Scientist: The target is thymidylate kinase from Mycobacteriales: MQCNPFDVAGRRCSSEETKLIAPKRLICIAGGDGSGKTTQIARLSAALQAQGHTIAPVTIWDAFLDTSVASKLPFRSADIYGYLKLLSPLSRAHFLFHALHLALELAGKRDADTVLLNAYWYKYFATEVAHGGEPSVLRQLAAGFPEPDLTFYLTISPADALARKRQRSDYESGYGDKDEFLAFQERSHATIETLAEEFAWIRLDGTTAPADLTTAMSERIREDS

The starting minibinder is: KKKLTKDEIEVLLNIRDIARKQYGIKFKTFKELFIFYNRWQGGEQDIDEYDLDDDFLDKRLKD

Co-folded model of the target and the binder:
Amino acid sequence: MQCNPFDVAGRRCSSEETKLIAPKRLICIAGGDGSGKTTQIARLSAALQAQGHTIAPVTIWDAFLDTSVASKLPFRSADIYGYLKLLSPLSRAHFLFHALHLALELAGKRDADTVLLNAYWYKYFATEVAHGGEPSVLRQLAAGFPEPDLTFYLTISPADALARKRQRSDYESGYGDKDEFLAFQERSHATIETLAEEFAWIRLDGTTAPADLTTAMSERIREDS
Amino acid sequence: KKKLTKDEIEVLLNIRDIARKQYGIKFKTFKELFIFYNRWQGGEQDIDEYDLDDDFLDKRLKD
Repeated sequence: MQCNPFDVAGRRCSSEETKLIAPKRLICIAGGDGSGKTTQIARLSAALQAQGHTIAPVTIWDAFLDTSVASKLPFRSADIYGYLKLLSPLSRAHFLFHALHLALELAGKRDADTVLLNAYWYKYFATEVAHGGEPSVLRQLAAGFPEPDLTFYLTISPADALARKRQRSDYESGYGDKDEFLAFQERSHATIETLAEEFAWIRLDGTTAPADLTTAMSERIREDS
Repeated sequence: KKKLTKDEIEVLLNIRDIARKQYGIKFKTFKELFIFYNRWQGGEQDIDEYDLDDDFLDKRLKD
């Protein structure tokens, strides 16, 4: 019988359940907005499956997307951004990290030998710092998340990321002022760079052709096995 | 409006397969899949720049 951390009686699961994702291979794709993380999660999933691996991609919202679980929660994924607007910064940080923890619990139960993390806690740590969150408090929230076996960092400058979005939305956008958005992205990028150095992430130029990025990651994953 | 390339369509169909397997989600139209993809990635692409109302795309969705 699997332990359910949401047991209304408040019983905690056994210590075996605290190994959130073991013994699965844990691979993260990190980077700022506009770096191509989700495209590479989809591409790399297909490439690794073609090599005989079983893959579970993970996003922060998985518990709210999985119809077998979401029916037990107070709201669905469509309600999340409206809910986030109601939260104080600290409450929002707790919610984001709680949602990610739920996503990892689901991933640990899936029949897959490899988990592909889309952004992991790194993105949300960086955006919360950019919103003025206290790094020491956010680090405490992050403390329970295991370090991935490999993390690939798809690099893109904030200016290039903004230019990418501006080109994609020029058809509709009109001539709005983007200075506040760019400043926020620059603060977030600075935090991502600090994490990349701290954890010695494998840097890949995010402007590289998508297929070449996938090949590079696949080869590095094979070599690391 | 831009047309999705063959490679972009294949990425989206892989995401459909992930969504079906992991979340139990089915899509009636390719536009619904593309909306899901944008939410799944945090809204990184502008949905309105693409021509998504296409019977060909909806047929690809059903295989």

Colleague: Every structure and outcome here comes from prediction, with nothing measured in a lab.

Scientist: What happens with Y23→F/G42→N?

Colleague: Binder Y23, in the first helix, hydrogen-bonds to target D62 and T67 and lies against D62, L65 and D66. Loop residue G42 grazes target Y81. Predicted binding is far weaker, with no reliable pose, so the parent sequence stays. Phenylalanine lacks the hydroxyl that could anchor the ring near D62, but asparagine may also strain a loop suited to glycine.

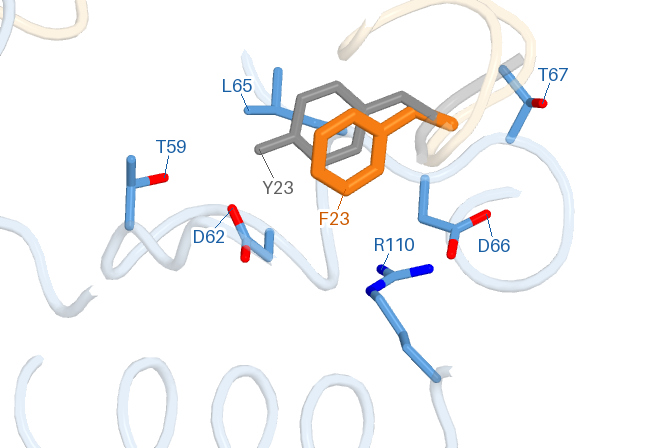
Y23→F is overlaid on the parent's pose near target D62, L65 and T67, with the old side chain gray, the new one orange and target residues blue. These views use one predicted model apiece and draw its polar contacts as dashes; the discussion ignores those that don't recur across predictions.

Scientist: And Q22→V/W40→Y?

Colleague: Binder Q22, in the first helix, hydrogen-bonds to the target's P57 backbone and, through its own backbone, to R110. W40, in the second helix, rests on target T38, P57 and T59. Modelled binding is much weaker, without a convincing placement, and both are dropped. Valine cannot make glutamine's side-chain hydrogen bond, a plausible cause, though this pair cannot separate the mutations.

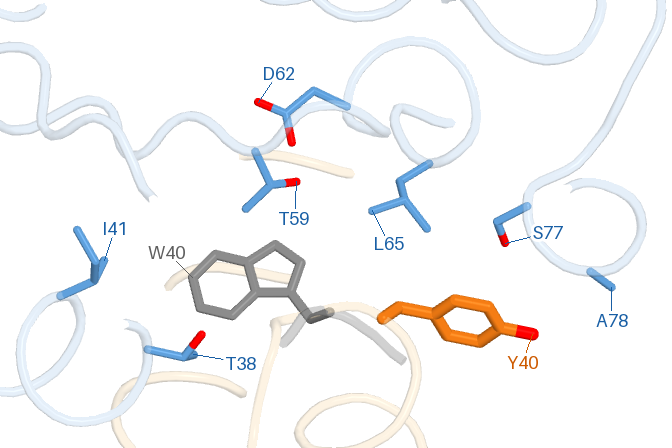
W40→Y is shown with target T38, T59, D62 and L65.

Scientist: What about R39→W alone?

Colleague: Binder R39, in the second helix, leans on target A78. The swap gives stronger predicted binding and becomes the parent sequence. Tryptophan reaches target W61, L65, S77 and I80. That patch is mostly nonpolar, so a broad aromatic ring probably covers it better than a charged arginine.

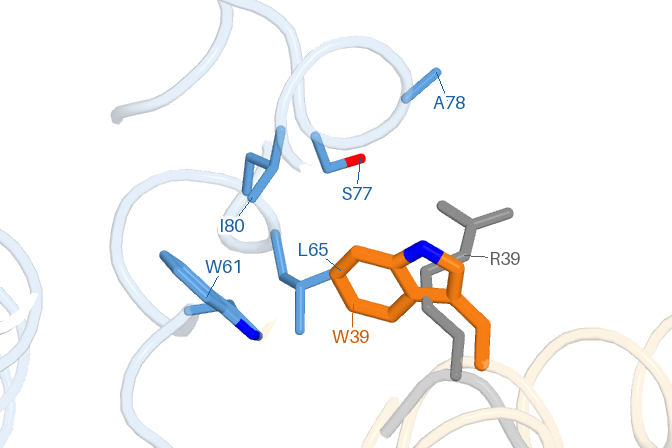
R39→W is shown with target W61, L65, S77, A78 and I80.

Scientist: Does I47→N matter?

Colleague: I47 is a binder loop residue with no consistent target contact. Predicted binding is about the same, so it is not adopted. Asparagine only brushes target Q167, presumably too lightly to matter.

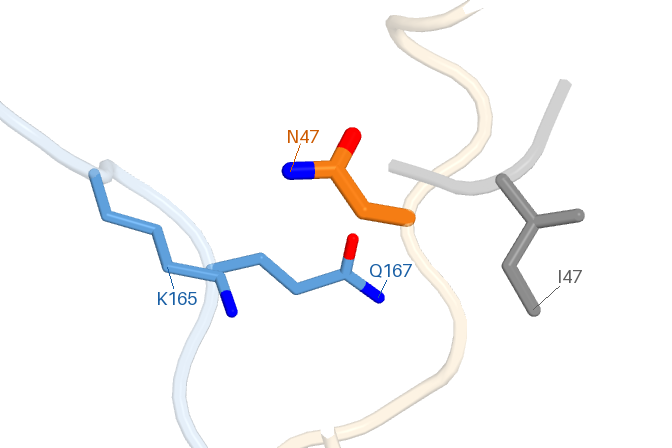
I47→N is shown with target K165 and Q167.

Scientist: How does N14→L/Q41→S fare?

Colleague: Binder N14, in the first helix, just reaches target A42 and A46, while Q41, in the second, sits against target T38. Binding is predicted to be stronger, and both are carried forward. Leucine settles onto the two alanines, serine keeps the T38 contact, and binder I18 gains contact with A42. Leucine plausibly suits those exposed methyl groups better than an amide does, but serine may contribute too.

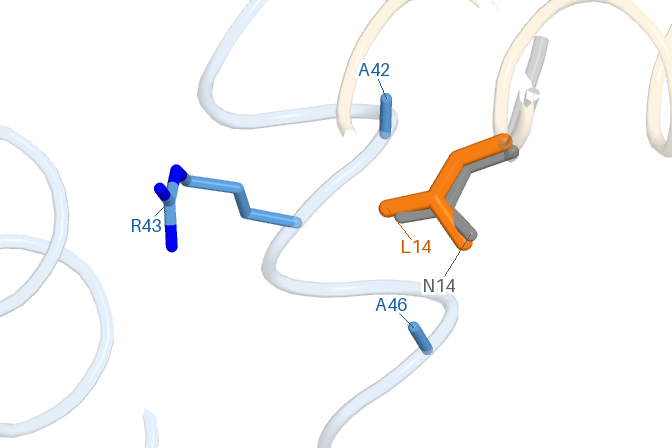
N14→L is shown with target A42, R43 and A46.

Scientist: What comes of Y23→K/Y37→F?

Colleague: Binder Y23 holds its network with target D62, L65, D66 and T67, and Y37, in the second helix, contacts target T38. Predicted binding is weaker, so the parent sequence stands. The pose shifts. Lysine keeps only L65 and brings its positive charge near target R110, while F37 still meets T38. Binder L14 gains target R43 and binder W39 gains hydrogen bonds to S77 and Y81, but binder Q22 loses both of its own. Losing the Y23 network and adding repulsion probably hurts, although Y37→F is not tested separately.

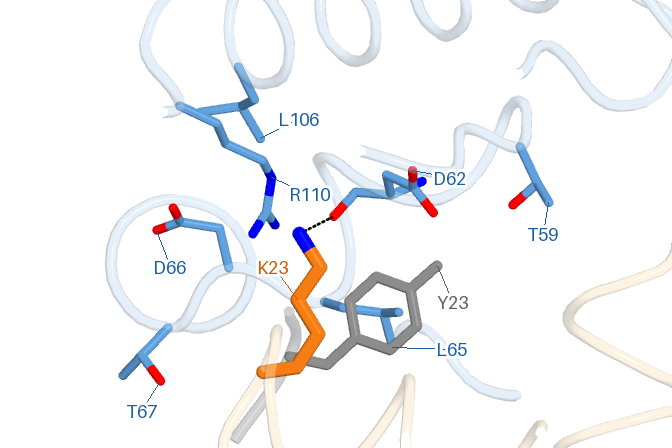
Y23→K is shown with target D62, L65, T67 and R110.

Scientist: And W40→Y/I47→P?

Colleague: Binder W40 now lies on target T38 and T59, and I47 skims target Q167. This variant has stronger modelled binding and takes over as the parent sequence. Tyrosine keeps both threonines and adds target L65, while proline still only skims Q167. The smaller ring may fit better, or proline may stiffen the loop. Tyrosine's acceptance here points to Q22→V as the earlier problem, though the surrounding sequence has changed since.

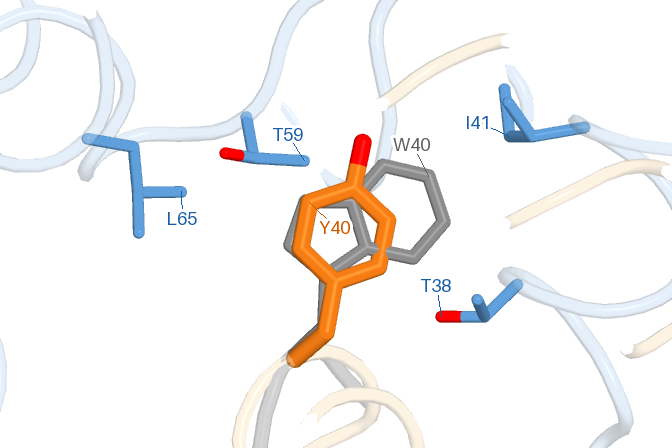
W40→Y is shown with target T38, I41, T59 and L65.

Scientist: What does Q45→Y/D63→E do?

Colleague: Binder loop residue Q45 grazes target Q167, and D63, at the binder's end, has no regular contact. Predicted binding barely moves, and neither is kept. Y45 also just grazes Q167, and E63 stays clear. Binder I18 loses its packing on target A42, and Q22 its packing on P57, without evident cost.

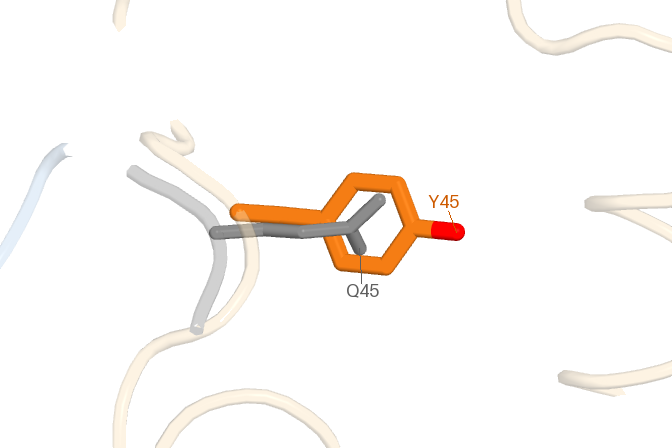
Q45→Y is shown with no target residue close enough to draw.

Scientist: How about E49→K/D58→Y?

Colleague: Binder E49, in the loop, lightly touches target R166, while D58, in the third helix, has no lasting contact. The prediction is for similar binding, leaving the parent sequence in place. Neither new side chain engages the target, and binder Y37 loses its T38 contact. Since reversing the charge matters so little, E49 probably forms no important salt bridge.

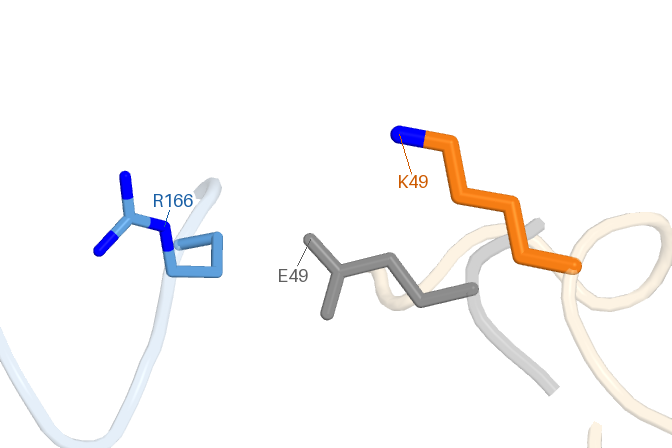
E49→K is shown with target R166.

Scientist: And Q45→Y/D55→E?

Colleague: Binder Q45 brushes target Q167, and D55, in the third helix, has no stable contact. Computed binding is essentially unchanged, so both are set aside. Y45 skims target R166 and Q167, and E55 stays uninvolved. Binder G43 gains a backbone hydrogen bond with Q167, which brings no evident benefit.

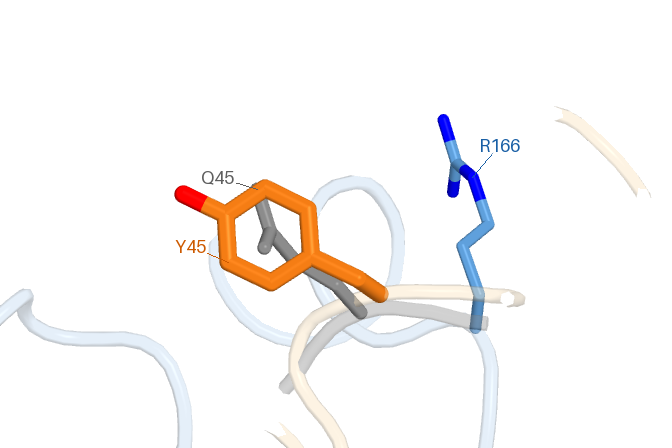
Q45→Y is shown with target R166.

Scientist: What about L13→F/E49→K?

Colleague: Binder L13 is in the first helix but has no steady partner, and E49 grazes target R166. Predicted binding stays level, and the parent sequence remains. F13 finds no partner either, and K49 just reaches target Y171. Extra hydrophobic bulk seems to offer little where it misses the target.

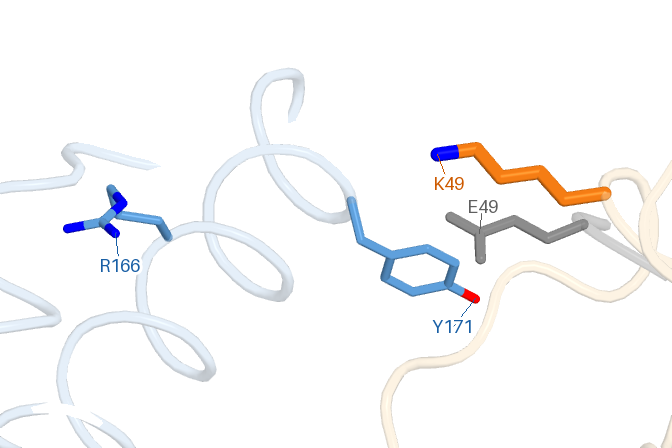
E49→K is shown with target R166 and Y171.

Scientist: What does Q45→Y do by itself?

Colleague: It replaces the binder glutamine that skims target Q167. Binding is predicted to be much the same, and it is not retained. The tyrosine makes no consistent contact, suggesting this position offers a ring no surface to settle on.

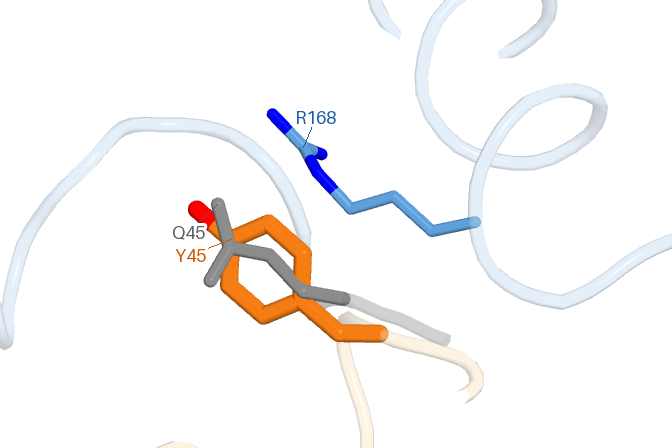
Q45→Y is shown with target R168.

Scientist: And Q45→Y/D54→S?

Colleague: Alongside that light contact between binder Q45 and target Q167, this changes D54, a binder loop residue with no steady contact. Modelled binding is comparable, so nothing carries forward. Y45 brushes target R166 and Q167, while S54 stays unengaged. Both positions appear peripheral.

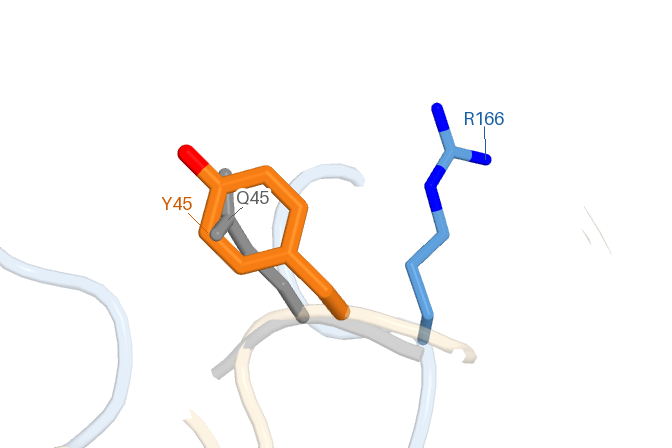
Q45→Y is shown with target R166.

Scientist: What happens with E44→N/E49→N?

Colleague: In the binder loop, E44 rests against target K165 and E49 grazes target R166. Predicted binding holds about even, and the parent sequence is kept. N44 contacts target Q167 instead, N49 has no regular partner, and binder Y37 loses its T38 contact. Neither negative charge seems essential, despite the basic residues nearby.

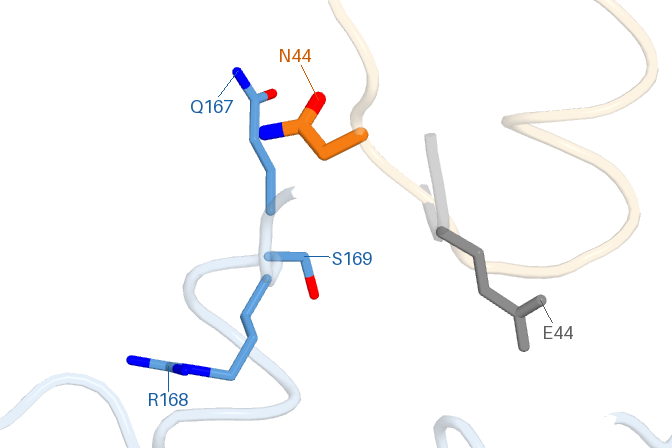
E44→N is shown with target Q167, R168 and S169, with the old binder overlaid on the new pose.

Scientist: How does V11→H/Y40→M fare?

Colleague: Binder V11, in the first helix, nestles against target T39 and R43, while Y40 covers target T38, T59 and L65. Predicted binding is far weaker, with no dependable pose, so both are discarded. Histidine may be too bulky and polar for valine's spot, and flexible methionine may not replace a flat ring. Either could be responsible.

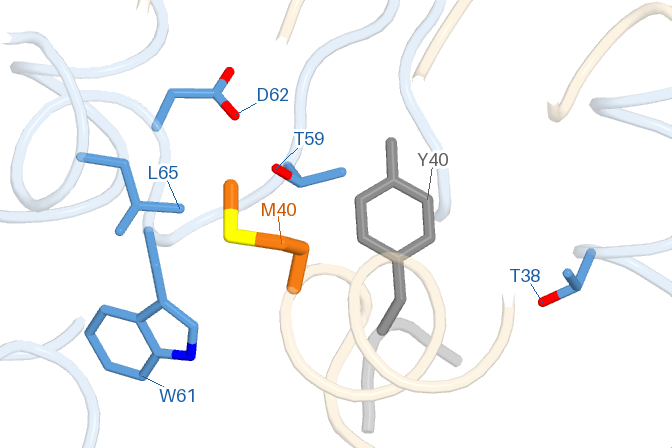
Y40→M is shown with target T38, T59, W61, D62 and L65.

Scientist: Which design is best overall?

Colleague: The one carrying N14→L/R39→W/W40→Y/Q41→S/I47→P, with a confidently modelled interface and far stronger predicted binding than the start: KKKLTKDEIEVLLLIRDIARKQYGIKFKTFKELFIFYNWYSGGEQDPDEYDLDDDFLDKRLKD

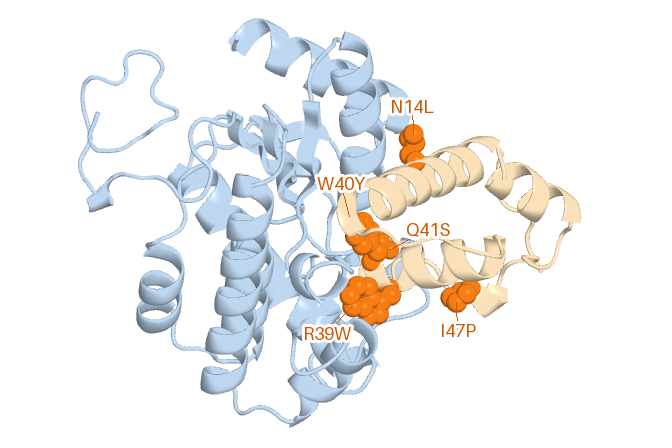
The final complex shows the target in pale blue and the binder in pale orange, with side chains that differ from the start as orange spheres.

Scientist: So what does this target want from a binder?

Colleague: The predictions favor nonpolar side chains at binder positions 11, 14, 15 and 18, covering the target's T39 to A46 stretch and P57. They favor tryptophan at binder 39, against target W61, L65, I80 and Y81, the only improvement traced to a single mutation. Position 40 appears to suit an aromatic ring over target T38, T59 and L65, with binder Y37 and S41 also meeting T38. Binder Q22 and Y23 supply hydrogen bonds to target P57, R110, D62 and T67.

Paired mutations leave the causes uncertain, but the predictions argue against stripping those polar groups, placing a positive charge near target R110, or introducing histidine at binder 11 together with methionine at 40. The substitutions tried at binder 13, 44, 45, 49 and from 54 onward make little predicted difference.